# A nanobody against a DRBM domain-containing protein

The target is a DRBM domain-containing protein from Gymnopus androsaceus JB14.

Target sequence: MAEHPRTALNNWSARTGKNIFYQEQRFGPQHAEVWIVKVYVDGEQYGAGQATRKETAKEAAAIQAVNVLRNYGHQV

Starting nanobody, numbered sequentially along the chain: QVQLVESGGGLVQAGGSLRLSCAASGFTSGMKVDYWYRQAPGKEREWVAAINDEFGLIRYADSVKGRFTISRDNAKNTVYLQMNSLKPEDTAVYYCNVNYVDLSGGEYDYWGQGTQVTVSA

Co-folded model of the target and the binder:
């Protein structure tokens, strides 16, 4: 697991020219909102996370994306 | 063209059941209908139910819990609302809705035309 997964993704993006995009959506009613965040690499989903706080969902999505990229042999 | 078409509304006696459908077309990858809303005469539109398959999240308004069930058939790109034990206060136009965020961060909000549900005492 990366210590700083969003930083790792940003650095990898800069080195490789691959585009990293975080799609952030709210889900559910306003009083019980959940954030769903997905990480896309050049338009393909590599990670997803959900949490009551946006930054927590984003971190979870980034961790998953780093793991998938490493499984494919990328130096993230 | 994104299109949402609700169907299955009608007149039913209190205690009865109806099943609403929302057929979606023109969706891009990653777009799914997630919500049902309703609007009674003279009232603001209110949220009824929500579904997210990826995380297994299903939510209902308190007024319909235990009576309504939301589900999705991905092969047909269709979302359903099974409405049981209907009450006169469920009388409303029912709308399906998708709120989609594209891969550039643009937010889009799509609604169907609605289907009328009338529950007689």
């Amino acid at each position: 697991m990366a210590e700083h997964p969003r930083t790792a993704l940003n650095n990898w993006s800069a080195r490789t020219g691959k585009n990293i995009f975080y799609q952030e959506q709210r889900f559910g009613p306003q009083h019980a909102e959940v954030w769903i965040v997905k990480v896309y690499v050049d338009g393909e989903q590599y990670g997803a996370g959900q949490a009551t706080r946006k930054e927590t969902a984003k971190e979870a999505a980034a961790i998953q994306a780093v793991n998938v990229l490493r499984n494919y042999g990328h130096q993230v | 063209q994104v299109q949402l078409v609700e169907s299955g509304g009608g007149l039913v006696q209190a205690g009865g059941s109806l099943r609403l459908s929302c057929a979606a077309s023109g969706f891009t990858s990653g777009m799914k209908v997630d919500y049902w809303y309703r609007q009674a005469p003279g009232k603001e539109r209110e949220w009824v139910a929500a579904i997210n398959d990826e995380f297994g999240l299903i939510r209902y308004a308190d007024s319909v819990k235990g009576r309504f069930t939301i589900s999705r058939d991905n092969a047909k790109n269709t979302v359903y609302l099974q409405m049981n034990s209907l009450k006169p206060e469920d009388t409303a136009v029912y709308y399906c809705n998708v709120n989609y965020v594209d891969l550039s961060g643009g937010e889009y909000d799509y609604w169907g035309q609605g289907t009328q549900v009338t529950v007689s005492a």

Every complex described here is a computed model, and every binding outcome is a prediction rather than a measurement.

## Across the three CDR loops

Step 1. Incorporating Tyr35Phe, Leu103Met and Ser104Gly is predicted to reduce affinity relative to the starting design, which is the first reference. In that design, CDR1 Tyr35 hydrogen-bonds to the backbone of target Gly28. In CDR3, Leu103 rests on target Phe21 and Tyr40, while Ser104 grazes the same Phe21. The variant cannot be placed reliably on the target. Phenylalanine lacks the tyrosine hydroxyl, so a lost hydrogen bond is a plausible cause, but the three changes cannot be separated. None is kept.

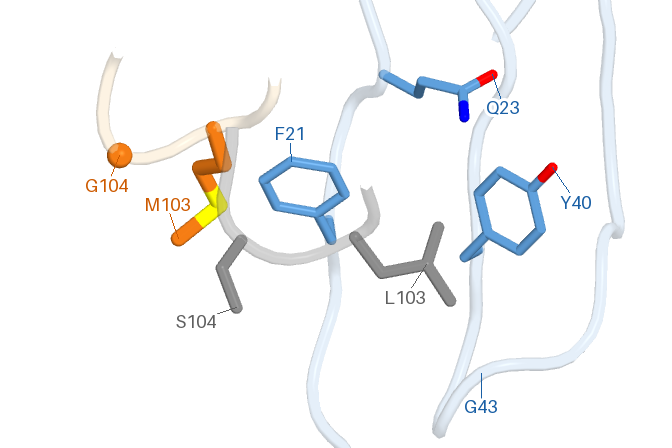
Leu103Met and Ser104Gly are laid onto the earlier pose near target Phe21, Gln23 and Tyr40, with old side chains gray, new ones orange and target residues blue. Dashes in these pictures mark polar contacts in a single prediction; some don't hold up in repeat predictions, and the text doesn't count them.

Step 2. In silico, the affinity of the variant carrying Asn52Trp, Phe55Ser and Val101Gln declines steeply. In the reference, CDR2 Asn52 lies against target Phe27 and Ile36, and Phe55 covers target Ile36, Ala48, Gly49 and Gln50. CDR3 Val101 lies along target Gln23 and Gln25, with a backbone hydrogen bond to the former. No dependable pose emerges for the variant. Tryptophan may crowd its site, while serine and glutamine replace nonpolar packing surface with polar groups. Any of these could contribute, and all are dropped.

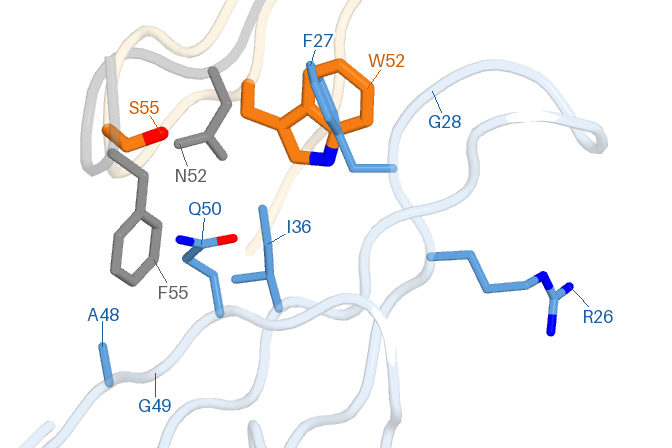
Asn52Trp and Phe55Ser are overlaid on the earlier pose beside target Phe27, Ile36, Ala48 and Gln50.

Step 3. The Gly105Leu variant is thought to leave the binder far better able to bind. Gly105, in CDR3, only brushes target Phe21, and the leucine makes no lasting contact at all. The differences lie elsewhere: CDR1 Met31 now packs against target Gln23, Gln25 and Ile36, while binder Asn52 leaves target Ile36 and binder Glu54 loses a hydrogen bond to target Gln45. The effect therefore seems indirect, perhaps because replacing a flexible glycine alters how the loops settle. This variant becomes the reference.

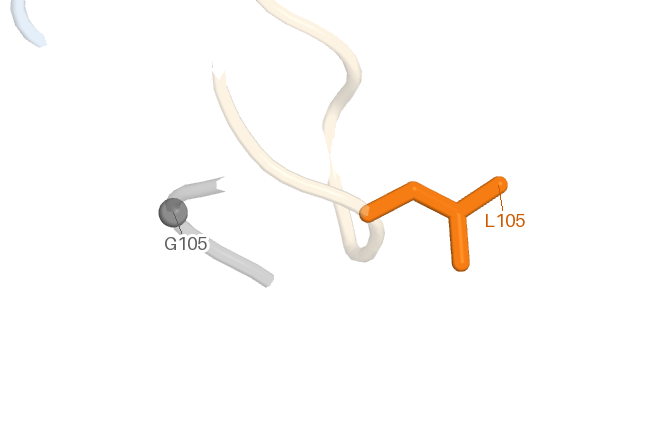
Gly105Leu is shown with the old binder laid onto the new pose and no target residue close enough to draw.

## CDR2 against target Phe27 and Lys38

Step 4. Ile58Phe brings a large predicted loss of affinity. Ile58 has only a glancing contact with target Phe27, yet the phenylalanine variant has no trustworthy pose. So small a contact does not explain the result, and isoleucine stays.

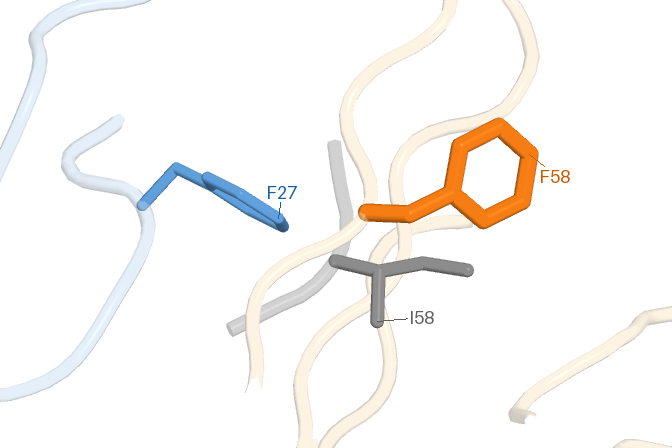
Ile58Phe is shown beside target Phe27.

Step 5. If Glu54Asp is tested, it should come out far behind the reference. Glu54 forms a salt bridge with target Lys38. Aspartate, one methylene shorter, keeps the bridge and also packs against the lysine, but neighboring Phe55 loses its own contact with that residue. Binder Asn52 and Leu57 gain contacts with target Ile36, and binder Met31 gains a backbone hydrogen bond to target Gln25, without making up the difference. Glutamate's extra reach may let it pair with the charge while leaving room for the phenyl ring. It is retained.

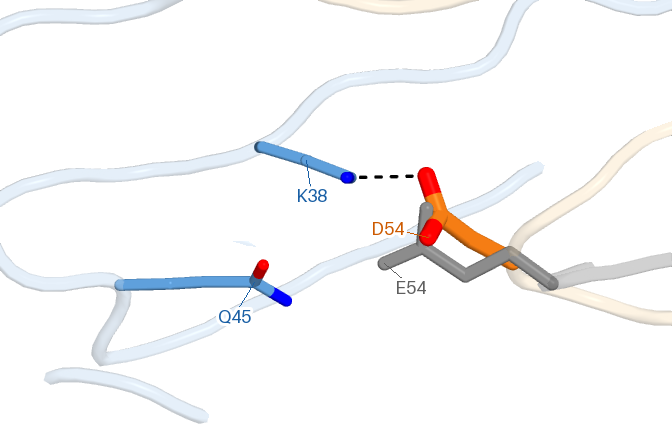
Glu54Asp is shown with target Lys38 and Gln45.

Step 6. Incorporating Leu57Ile is expected to reduce affinity sharply. Leu57 fits against target Phe27 and Gln50, whereas the isoleucine variant finds no convincing placement. The two side chains are isomers with similar hydrophobicity, but isoleucine branches closer to the backbone. Shape, then, probably matters here as well as nonpolar character. Leucine stays.

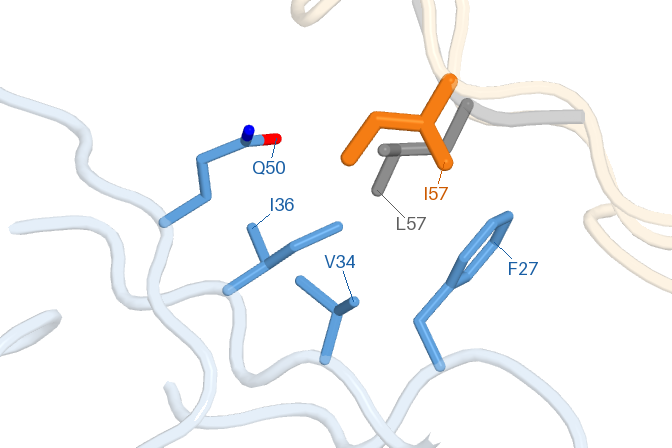
Leu57Ile is shown among target Phe27, Val34, Ile36 and Gln50.

Step 7. In silico, the Asn52Gln variant's affinity falls well below that of the reference. Asn52 packs on target Phe27, and the longer glutamine reaches target Ile36 as well. As in step 5, binder Leu57 picks up target Ile36 and binder Met31 bonds to target Gln25, while binder Phe55 parts from target Lys38. The recurrence suggests that the seating of Phe55 is worth more than these added contacts. The change is set aside.

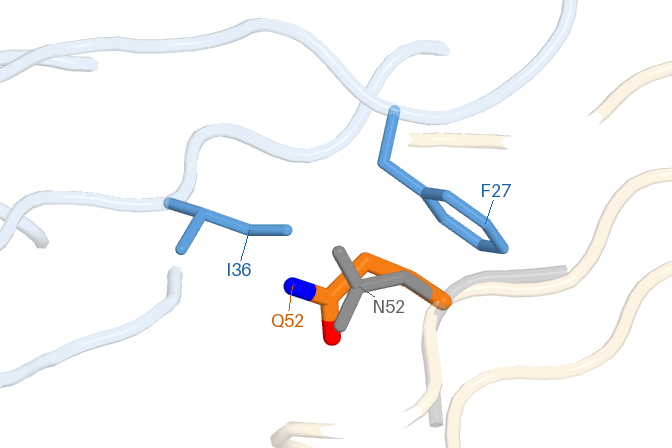
Asn52Gln is shown beside target Phe27 and Ile36.

## Beside target Gln25 and Ile36

Step 8. The Tyr100Val variant is thought to leave the binder better able to bind. Old and new side chains alike barely reach target Gln25, so the contacts offer no explanation. Valine favors an extended backbone and may support the neighboring CDR3 residues Asn99 and Val101, which make backbone hydrogen bonds to a target strand, but this is conjecture. Val100 joins Leu105 in the new reference.

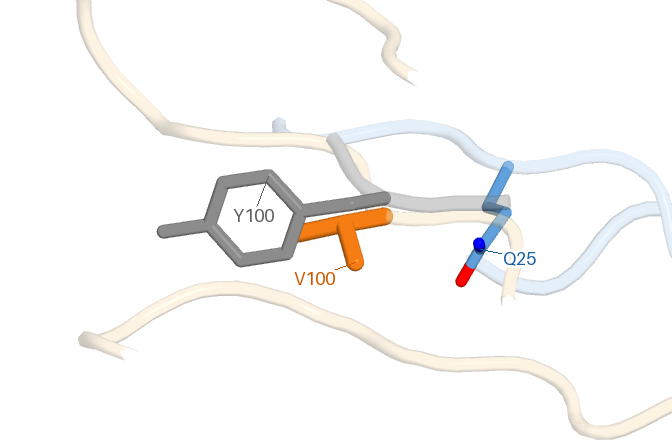
Tyr100Val is shown next to target Gln25.

Step 9. For Phe55Leu, the prediction is a large loss of affinity. In the reference, this CDR2 ring spans target Ile36, Lys38, Ala48 and Gln50, and the residue makes a backbone hydrogen bond to Gln50. Leucine keeps only the Ile36 contact. Binder Asn52 and Leu57 also come to touch that isoleucine, evidently without compensating. A broad, flat ring seems able to bridge two target strands in a way that a smaller aliphatic group cannot. Phenylalanine remains.

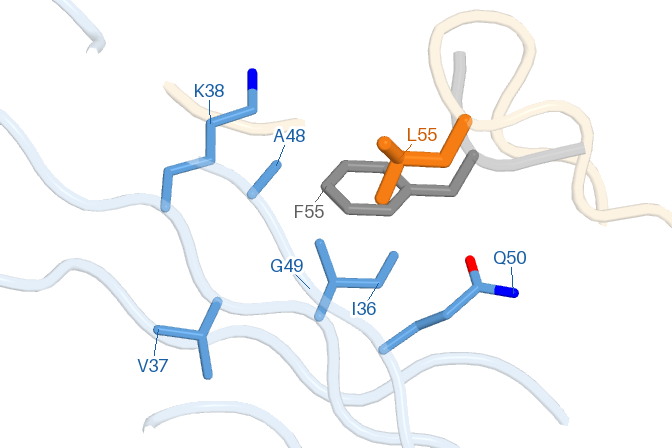
Phe55Leu is shown against target Ile36, Lys38, Ala48 and Gln50.

Step 10. If Lys32Asn is tested, it should come out about level with the reference. Both residues sit at the margin of the interface in CDR1, just skimming target Gln25. Adjacent Met31 gains a contact with target Glu24, to no evident benefit. The positive charge appears dispensable, but the change is not carried forward.

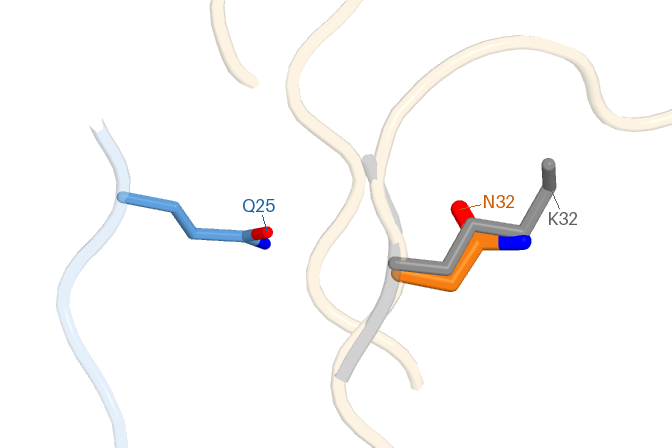
Lys32Asn is shown near target Gln25.

## Around target Phe27 and Gly28

Step 11. Incorporating Leu57Asn is predicted to reduce affinity greatly. Asparagine resembles leucine in outline, but it presents a polar amide where leucine lays methyl groups against target Phe27 and Gln50. The model cannot settle on a pose for it. Together with step 6, this suggests that the site needs both leucine's shape and its nonpolar surface. The reference stands.

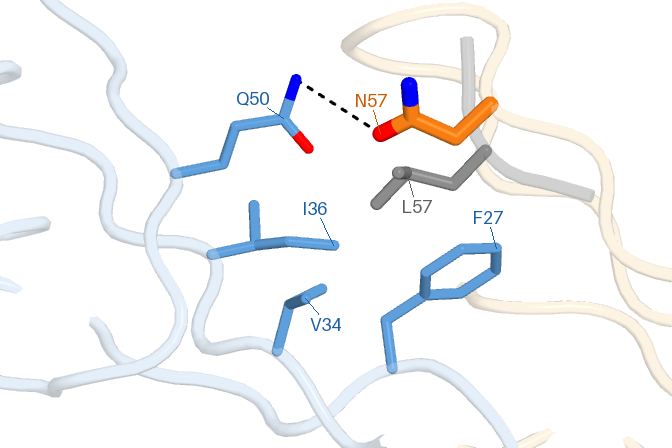
Leu57Asn is shown with target Phe27, Val34, Ile36 and Gln50.

Step 12. In silico, the variant combining Tyr35Pro, Ala50Ser and Asn52Ser falls far short of the reference in affinity. Both CDR2 serines still touch target Phe27, as their predecessors do, but proline supplies neither Tyr35's hydrogen bond to target Gly28 nor its packing there. The pose shifts. Binder Trp47, Glu54 and Phe55 gain contacts with target Gly28, Ala48 and Gly49, respectively, while binder Met31 comes away from target Gln25, Ile36 and Lys38. Losing the tyrosine anchor could account for the movement, although the serines may share responsibility. All three changes are discarded.

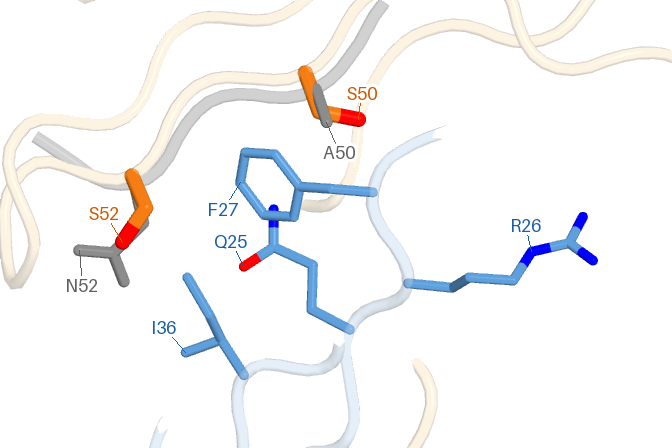
Ala50Ser and Asn52Ser are shown near target Gln25, Phe27 and Ile36, with the old binder laid onto the new pose.

Step 13. The Leu57Tyr variant is thought to leave the binder much less able to bind. An aromatic ring could in principle stack on target Phe27, but this variant yields no reliable complex. Tyrosine may be too large for the space that leucine fills between target Phe27 and Gln50. With a differently branched, a polar and an aromatic replacement all faring poorly, a close nonpolar fit is the likeliest requirement. Leu57 is kept.

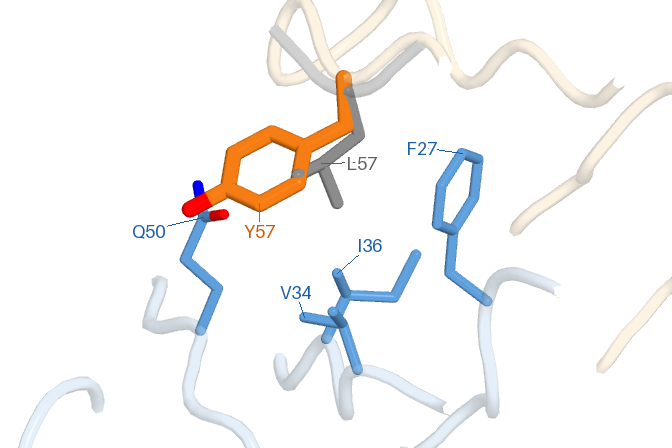
Leu57Tyr is overlaid on the earlier pose among target Phe27, Val34, Ile36 and Gln50.

## The flanks of target Gln23, Gln25 and Phe27

Step 14. Together, Lys32Ile, Leu105Gly and Gly106Thr give a predicted gain in affinity. Ile32 skims target Gln25 just as lysine does, the restored Gly105 again brushes target Phe21, and position 106 makes no steady contact before or after. Nearby in CDR3, Asp102 gains a backbone hydrogen bond to target Gln23. Binder Val101 and Leu103 give up packing on that glutamine, and Leu103 also leaves target Phe21. The loop may be trading side-chain packing for better backbone pairing, though no single change can be credited. All three enter the reference, so the leucine from step 3 is not essential in this setting.

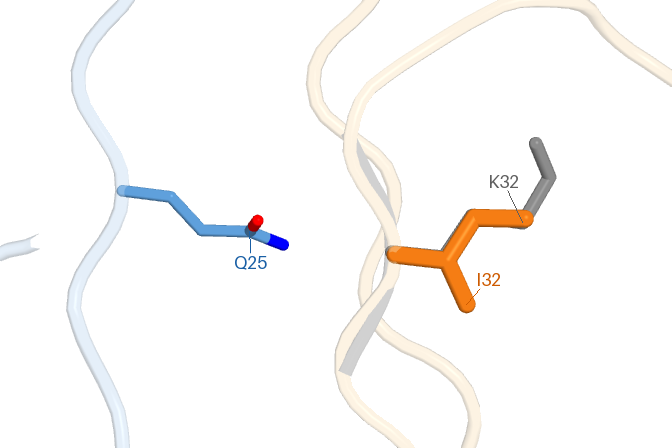
Lys32Ile is shown beside target Gln25.

Step 15. If Ile58Phe is tested on this reference, it should come out roughly even with it. Either side chain makes only marginal contact with target Phe27. The same change causes a large predicted loss in step 4, so its effect appears to depend on the rest of the binder, in a way the contacts do not reveal. Isoleucine is retained.

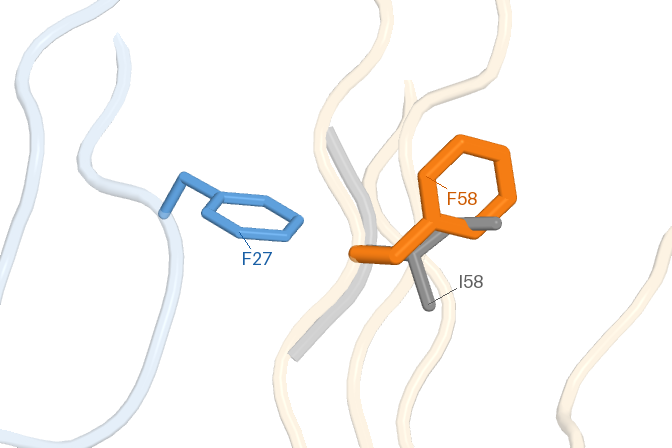
Ile58Phe is shown next to target Phe27.

Step 16. Incorporating Met31Tyr, Asn52Leu and Phe55Gln is expected to reduce affinity severely. In the reference, Met31 reaches across target Gln23, Glu24, Gln25, Ile36 and Lys38, with a backbone hydrogen bond to Gln25. Binder Asn52 rests on target Phe27, and binder Phe55 covers target Ile36, Lys38 and Ala48. The variant has no credible pose. A rigid tyrosine may not follow the surface as methionine does, and glutamine lacks the ring that step 9 suggests is important. The individual effects are unresolved, and none of the changes is kept.

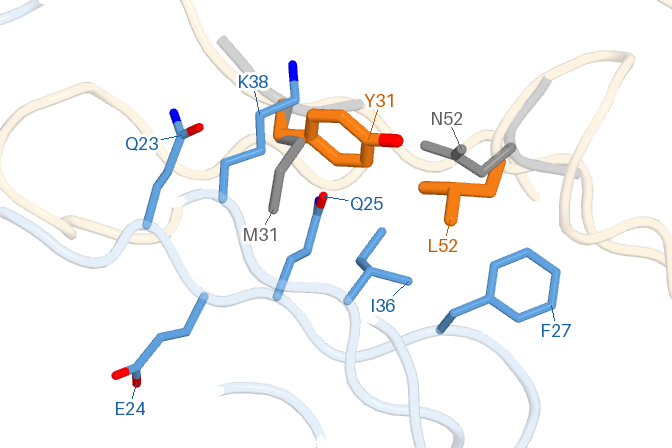
Met31Tyr and Asn52Leu are overlaid on the earlier pose near target Gln23, Gln25, Phe27, Ile36 and Lys38.

## The interface as a whole

The best design overall is the one from step 14. It differs from the start by Lys32Ile, Tyr100Val and Gly106Thr, has a confidently modeled interface, and is predicted to bind far better.

Final nanobody sequence: QVQLVESGGGLVQAGGSLRLSCAASGFTSGMIVDYWYRQAPGKEREWVAAINDEFGLIRYADSVKGRFTISRDNAKNTVYLQMNSLKPEDTAVYYCNVNVVDLSGTEYDYWGQGTQVTVSA

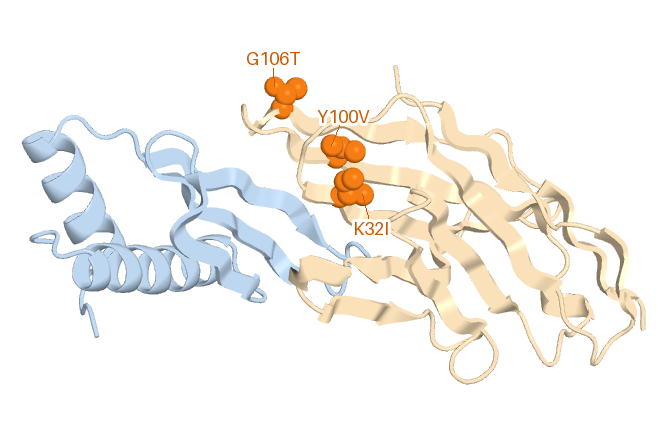
The whole final complex is shown with the target pale blue, the binder pale orange and the side chains that differ from the start as orange spheres.

The predictions favor a binder that covers the exposed face of the target's strands and pairs with their edge. Target Phe27 is the hub, surrounded by binder Val33, Ala50, Asn52, Leu57 and Arg59. Here the models prefer leucine at 57 and the shorter amide at 52. The patch around target Ile36 and Lys38 calls for a broad aromatic ring at binder position 55 and an acid with glutamate's reach at 54, with flexible Met31 lying alongside.

Backbone hydrogen bonds from binder Met31, Asn99, Val101 and Asp102 hold target Gln23 and Gln25. Binder Tyr35 bonds to target Gly28, framework Trp47 rests on target Pro29, and binder Leu103 meets target Tyr40. The evidence for keeping Met31 and Tyr35 comes from their contacts and from combined changes only.

The predictions argue against resizing or reshaping the CDR2 contact residues, even conservatively, and against adding contacts at the cost of Phe55's seat on target Lys38. They favor leaving that core intact and varying the barely engaged positions in CDR1 and CDR3, where all the predicted gains arise.